The target is small ribosomal subunit protein bS20, from Bacteria candidate phyla: MPKSKSVLKRIRQNRKRYLENRSKKRRLRTMMKKLLTTDKREEAQKLLPMVQSIIDKSVQDRIIHKNTAARYKRKLYHHLASLP

The starting binder is a nanobody of 125 residues: EVQLVESGGGLVQPGGSLRLSCAASGFTDPPLLMAWFRQAPGKEREGVSGINLVFDDTYYADSVKGRFTISSDNAKNTVYLQMNSLRPEDTAVYYCARAKKYTEGVLDPSEYDYWGKGTLVTVSS

In silico complex, binder last:
């Protein structure tokens, strides 16, 4: 069954979107891991605004649900509170 | 006082199944990383399976992939290990462990700070 030009275009667009979303999710996880592995309060506090911005953007881009974002933020805040 | 209590061990025939539970109590921080380790007589403690509770990622030693499944019930502060297709080589004391800090060394026992007393699993030939 031959595929139309419009079907082929949708296939390419879907693959591009999938790869972009995967990259955005990977960046979110990387930045969260960086903050969670930081042992010094001063360094964690410097990272927090950037990581929170990435979490919020990830909700806007529909990479994660707002409930997931809230759960992630709570883990980050708890980590900061545990540092001396 | 913080505590990890394993349960569900016992004697089972080869090919059988067991479900281990690890109940956590007394912890004031949210869990980040928990894992199951095992130690057979005369052998070193080895990683079996772990779960990253930040992202809900699961990890398995090659020797148990496809036979064991780790899961969690955060409402009950409990982590489970479903062990299927058990073999005599799986005979060991199984330990639940919890890391104090976030780490990528999920199956590395040196990354874990809190340990249960263990539950014995015997797979008879």
């Amino acid at each position: 069954m031959p595929k139309s030009k419009s079907v082929l275009k949708r296939i390419r667009q879907n693959r591009k979107r999938y790869l972009e979303n995967r990259s955005k999710k990977r960046r979110l996880r990387t930045m969260m891991k960086k903050l969670l592995t930081t042992d010094k309060r001063e360094e964690a506090q410097k990272l927090l605004p950037m990581v929170q911005s990435i979490i919020d953007k990830s909700v806007q881009d529909r990479i994660i649900h707002k409930n997931t974002a809230a759960r992630y933020k709570r883990k980050l805040y708890h980590h900061l509170a545990s540092l001396p | 006082e913080v505590q990890l209590v394993e349960s569900g061990g016992g004697l089972v025939q080869p090919g059988g199944s067991l479900r281990l539970s690890c109940a956590a109590s007394g912890f004031t921080d949210p869990p980040l990383l928990m894992a199951w380790f095992r130690q057979a007589p005369g052998k070193e403690r080895e990683g079996v399976s772990g779960i990253n509770l930040v992202f809900d990622d699961t990890y398995y030693a090659d020797s148990v992939k496809g036979r064991f499944t780790i899961s969690s019930d955060n409402a009950k502060n409990t982590v489970y290990l479903q062990m299927n297709s058990l073999r005599p080589e799986d005979t060991a004391v199984y330990y639940c462990a919890r890391a104090k800090k976030y780490t990528e060394g999920v199956l590395d026992p040196s990354e874990y700070d809190y340990w249960g007393k263990g539950t014995l699993v015997t797979v008879s030939s």

Residues are numbered sequentially along each chain, not by an antibody scheme. All structures and outcomes here are computed predictions, untested by experiment.

The site is mostly helical and rich in basic residues. In the binder's CDR1, D29 and P30 rest against target H78, and the backbone of P31 hydrogen-bonds to target K75. In CDR2, the backbones of L53 and V54 hydrogen-bond to target K75 and R71, respectively. Binder V54 also lies against target L36 and K75, F55 sits among target R29, M32, K33 and Y72, and D57 forms a salt bridge with target R29. In CDR3, Y102 covers target K33, L36 and T37, while K101 and E104 pair with target D39 and K33.

Each step makes substitutions in the working design, the best binder so far.

## Step 1: P30A and Y102W

Together, P30A and Y102W are predicted to reduce affinity sharply. The variant has no reliable pose, so its contacts are unknown. Alanine may loosen the loop beside target H78, or tryptophan may be too large for the tyrosine's place on target K33, L36 and T37. The starting design stays.

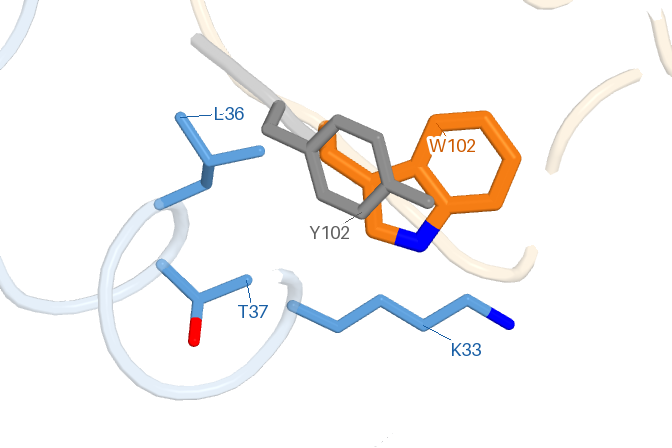
Y102W laid onto the earlier pose, with the old side chain gray, the new one orange, and target K33, L36 and T37 blue. The close-ups each come from a single predicted structure, whose polar contacts are dashed; the discussion ignores those that don't recur across predictions.

## Step 2: D56L and K101R

The D56L/K101R variant shows much poorer predicted binding and is dropped. Its placement on the target is uncertain. Arginine keeps the charge that pairs with target D39, whereas leucine removes a negative charge near target R71, so chemistry casts more suspicion on D56L.

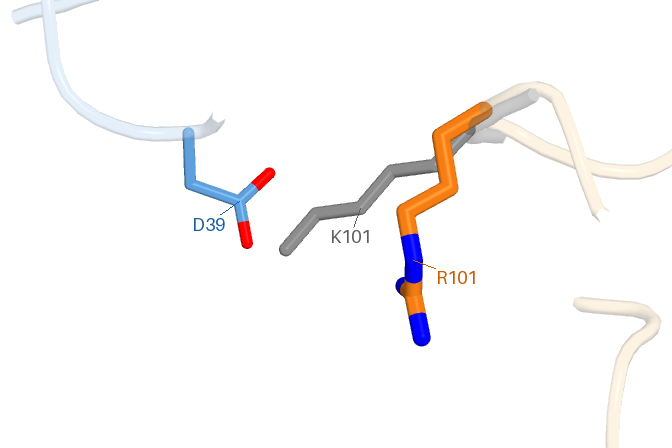
K101R laid onto the earlier pose, beside target D39.

## Step 3: P30Y and E104R

One would expect the P30Y/E104R variant to bind far more weakly than the working design, which is kept. No dependable pose emerges. Arginine could be repelled by target K33, the glutamate's former partner, and tyrosine could crowd target H78.

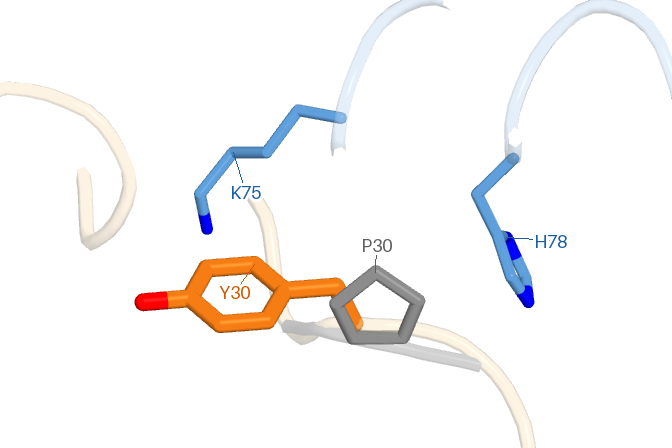
P30Y laid onto the earlier pose, with target K75 and H78.

## Step 4: Y102D and E104Y

Y102D and E104Y are expected to lower affinity greatly, and neither is kept. The model cannot place this variant with confidence. Although the loop still holds an aromatic ring and an acid, exchanging them plausibly costs both the packing on target L36 and T37 and the salt bridge to target K33.

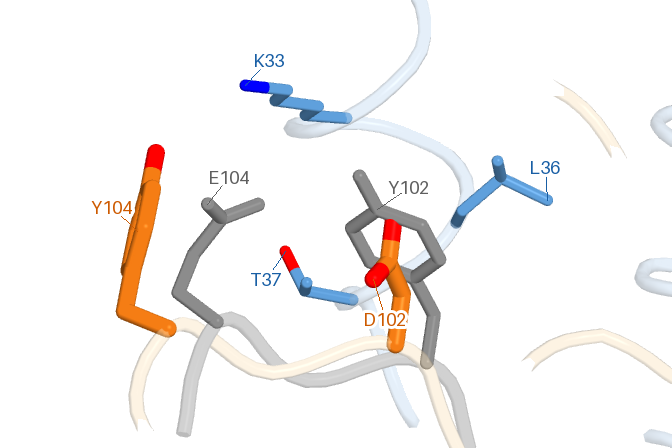
Y102D and E104Y laid onto the earlier pose, with target K33, L36 and T37.

## Step 5: D29H and K101Y

With D29H and K101Y, the binder ends up binding worse in the prediction, so the working design stands. The new contacts are uncertain, but tyrosine cannot reproduce the lysine's salt bridge to target D39, and histidine removes an acid beside target H78.

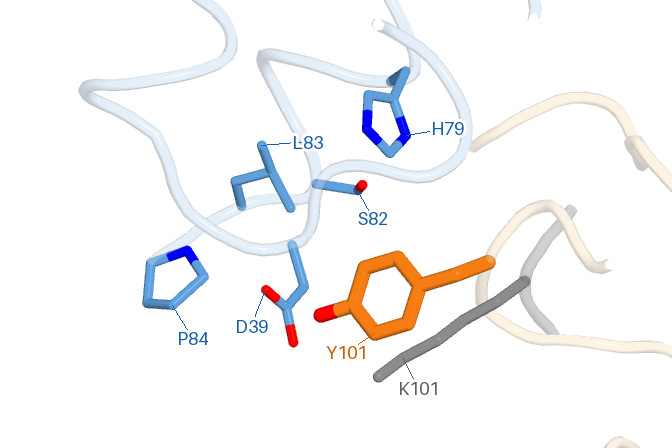
K101Y with target D39, H79, S82, L83 and P84.

## Step 6: T28H and F55V

The computed effect of T28H and F55V on binding is strongly negative, and both are discarded. The variant finds no convincing pose. Binder T28 has no stable contact to lose, whereas F55 spans target R29, M32, K33 and Y72, a surface that valine is probably too small to cover.

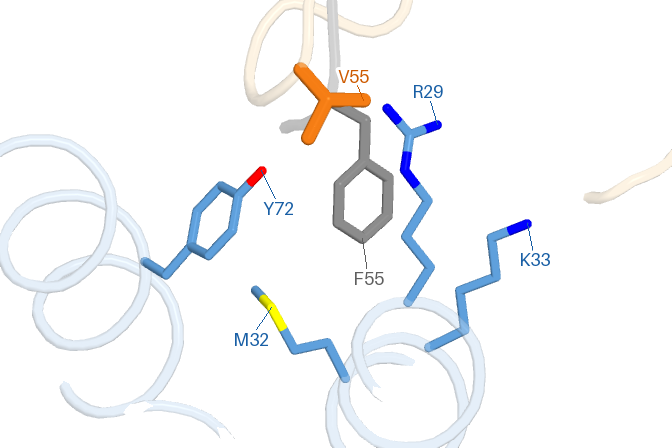
F55V laid onto the earlier pose, with target R29, M32, K33 and Y72.

## Step 7: V54F and F55I

V54F with F55I is modelled as an affinity-reducing change and is not adopted. Again the pose is unresolved. Both positions remain hydrophobic, which suggests that shape matters: phenylalanine may crowd target L36 and K75, and isoleucine offers no flat ring to target M32 and Y72.

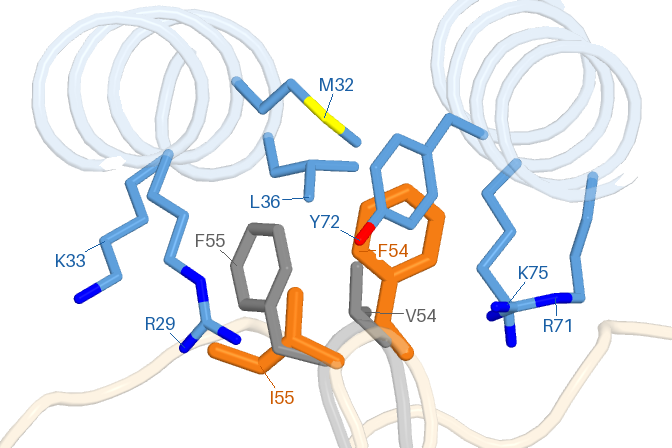
V54F and F55I laid onto the earlier pose, with target R29, M32, K33, L36, R71, Y72 and K75.

## Step 8: L53F and K101R

The L53F/K101R variant shows better predicted binding and becomes the working design. Binder R101 keeps the salt bridge to target D39, while F53 only grazes target R71 and K75, without the backbone hydrogen bond of L53. These contacts do not explain the gain. Arginine is evidently acceptable here, which adds to the suspicion of D56L in step 2.

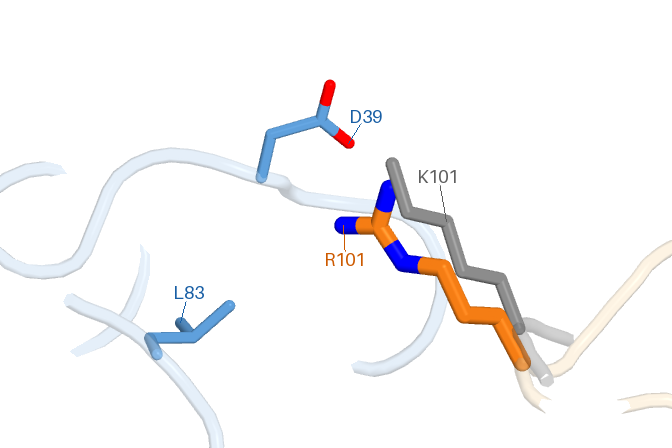
K101R with target D39 and L83.

## Step 9: F55L and Y102L

One would expect the F55L/Y102L variant to bind more weakly, and it is set aside. The binder adopts a different pose, with L55 against target Y72 and K75. Binder L102 moves onto target I64, T68 and Y72 and hydrogen-bonds, backbone to backbone, with target I63 and H65. One or both aromatic rings therefore seem to hold the original orientation.

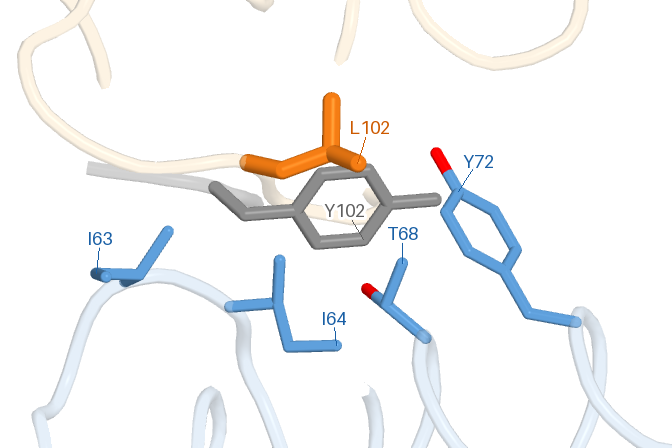
Y102L with the old binder laid onto the new pose, beside target I63, I64, T68 and Y72.

## Step 10: P30G and L32F

P30G and L32F are expected to raise affinity, and both are carried forward. Where binder L32 merely brushes target K75, F32 packs against K75, H78 and H79. Binder G30 makes only light contact, and D29 regains its packing on target H78. The broad ring plausibly suits the histidines and the lysine's hydrocarbon stem, though glycine may also help the loop settle.

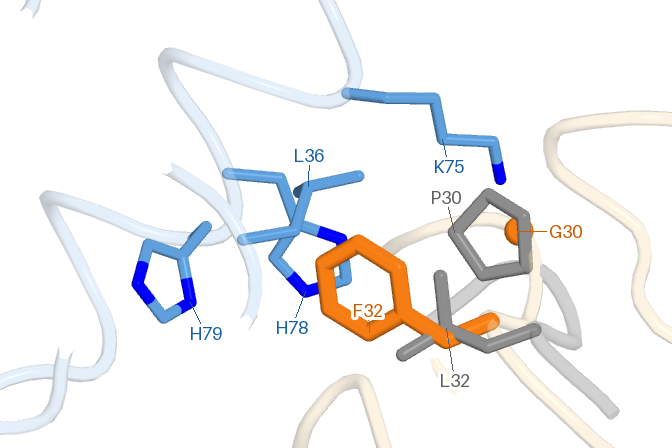
L32F and P30G with target L36, K75, H78 and H79.

## Step 11: P31I and E104R

With P31I and E104R, predicted binding ends up far worse, and the pair is dropped. Binder I31 preserves the backbone hydrogen bond to target K75, but D29 no longer packs on target H78. Binder R104 loses both the packing and the salt bridge with target K33. As in step 3, like charges may repel.

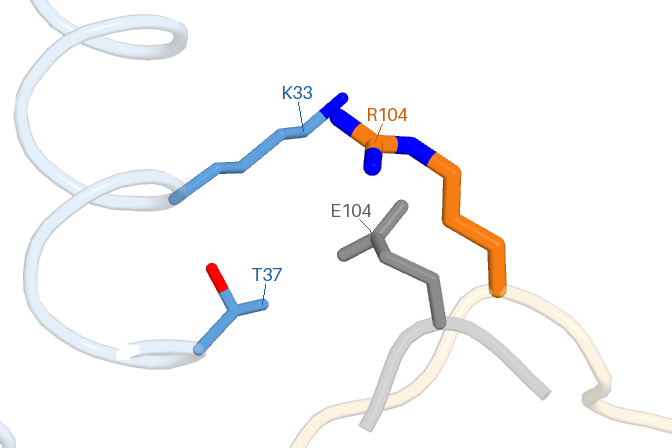
E104R with target K33 and T37.

## Step 12: L33A and N52D

The computed effect of L33A and N52D on binding is positive, and both join the working design. Neither position touches the target steadily, before or after, and binder E104 stops packing on target K33 while keeping its salt bridge. The contacts thus leave the gain unexplained. Altered loop support or added negative charge facing a basic target might contribute.

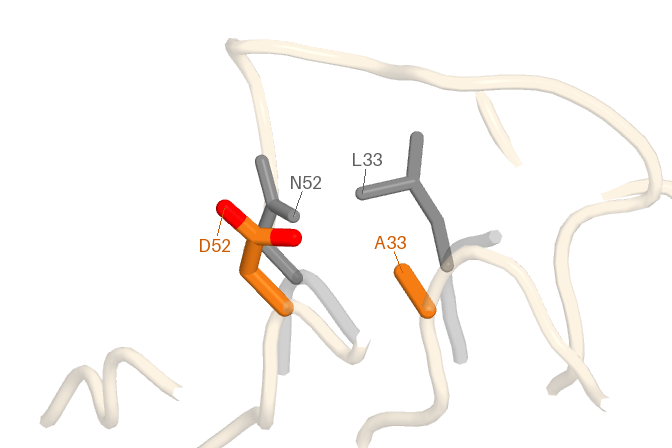
L33A and N52D, with no target residue close enough to draw.

## Step 13: F32L and E104L

F32L with E104L is predicted to be an affinity-reducing change and is not kept. Binder L32 retains target K75 but gives up H78 and H79. Binder L104 trades the salt bridge for packing on target K33 and T37. Either loss could account for the result.

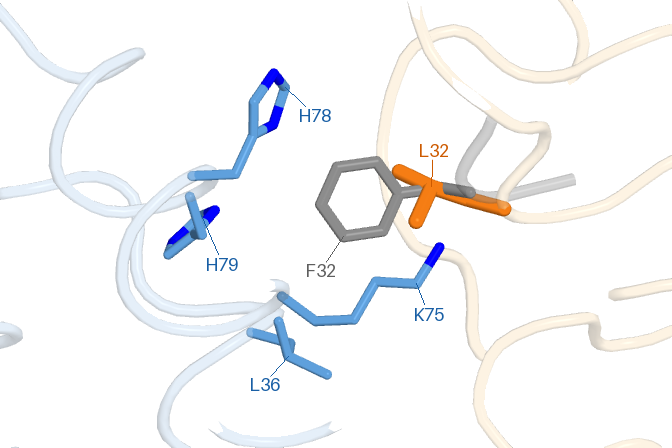
F32L with target L36, K75, H78 and H79.

## Step 14: R101K and Y102T

The R101K/Y102T variant shows much poorer modelled binding, so the working design remains. There is no trustworthy pose to inspect. Lysine pairs with target D39 in the starting design, making threonine the likelier cause, since it is probably too short to cover target K33, L36 and T37.

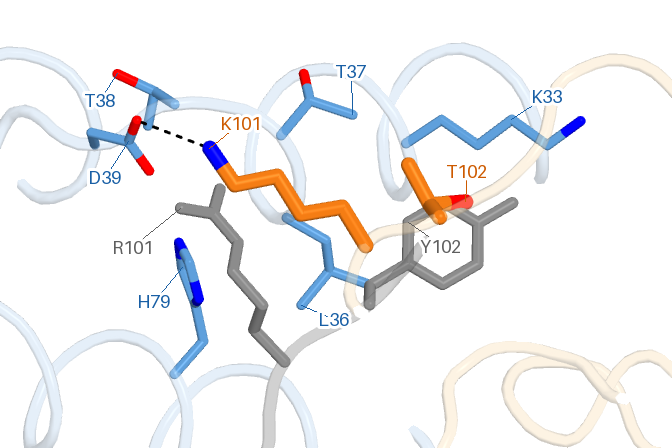
Y102T and R101K with target K33, L36, T37, T38, D39 and H79.

## Step 15: F32W and F53Y

One would expect the F32W/F53Y variant to bind about as tightly as the working design, which is retained. Binder W32 keeps target K75 and H78 and exchanges H79 for L36. Binder Y53 makes no lasting contact, while R101 gains a hydrogen bond to the backbone of target L36. The gains and losses may simply balance.

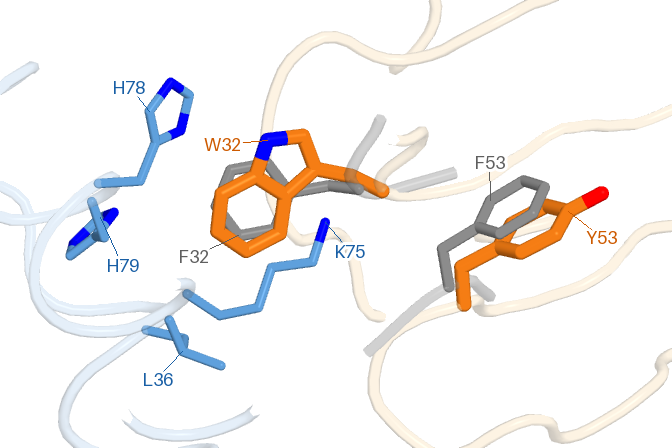
F32W and F53Y with target L36, K75, H78 and H79.

## Step 16: P31S and E104Q

P31S and E104Q are expected to leave affinity essentially intact, and are not carried forward. Binder S31 keeps the hydrogen bond to target K75, which uses the backbone. Binder Q104 loses the salt bridge to target K33 and only skims target T37, suggesting that this bridge is dispensable here.

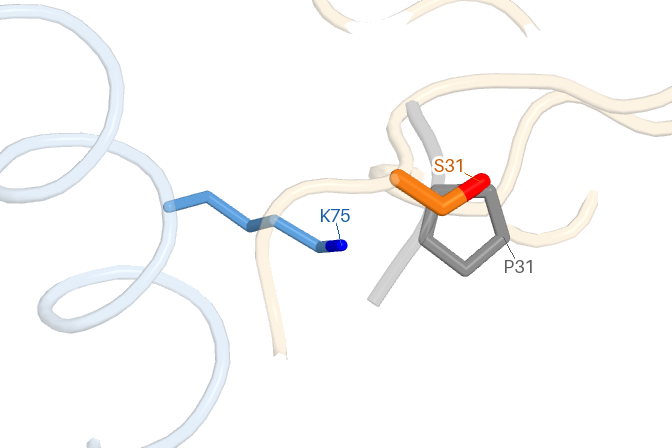
P31S with target K75.

## Step 17: D29S and D57F

With D29S and D57F, the binder is predicted to bind worse, and neither is adopted. Binder S29 still hydrogen-bonds to target H78 but no longer packs against it. Binder F57 lies on target R29 in place of a salt bridge. Each substitution removes an acid facing a basic surface, so either may contribute.

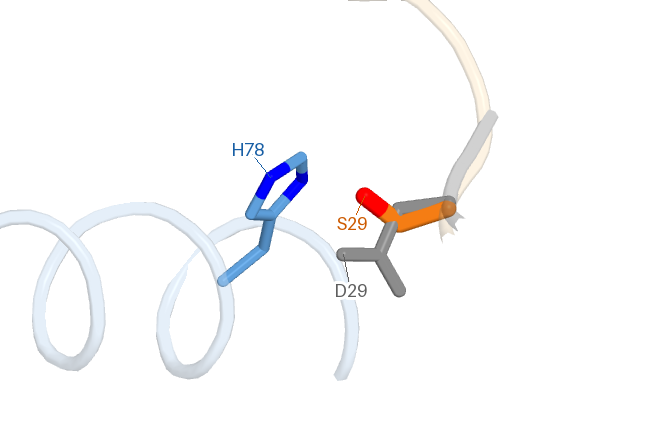
D29S with target H78.

## The resulting design

The best design overall is the one from step 12: EVQLVESGGGLVQPGGSLRLSCAASGFTDGPFAMAWFRQAPGKEREGVSGIDFVFDDTYYADSVKGRFTISSDNAKNTVYLQMNSLRPEDTAVYYCARAKRYTEGVLDPSEYDYWGKGTLVTVSS

It carries P30G, L32F, L33A, N52D, L53F and K101R. It is predicted to bind far better than the starting design, with a confidently modelled interface.

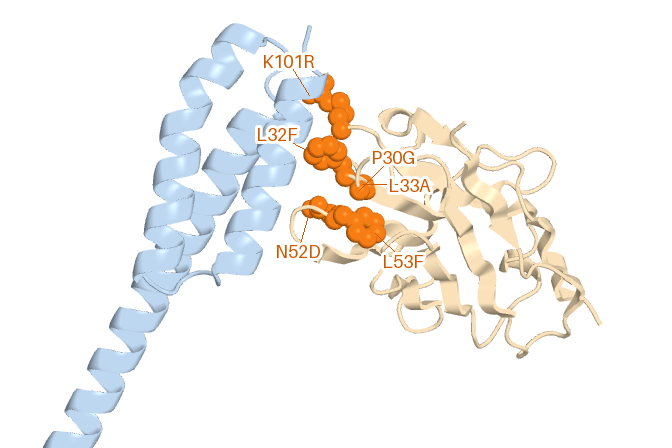
The final complex, with the target pale blue, the binder pale orange, and side chains that differ from the start as orange spheres.

The predictions favor aromatic rings on this target's helices: binder F55 on target R29, M32, K33 and Y72, binder Y102 on target K33, L36 and T37, and binder F32 on target K75, H78 and H79. Tryptophan appears acceptable at binder position 32, but every variant replacing F55 or Y102 fares worse. Compact V54 adds packing on target L36 and K75, and the backbones of binder positions 31 and 54 hydrogen-bond to target K75 and R71.

Around this core, the predictions favor complementary polar groups. Binder D56, D57 and E104 pair with target R71, R29 and K33, binder D29 meets target H78, and binder R101 pairs with target D39. Because the substitutions come in pairs, individual preferences remain inferences. Within that limit, the changes to avoid in the binder are replacing F55 or Y102, stripping acids from CDR1 and CDR2, and placing a positive charge at position 104, where neutral glutamine seems tolerated.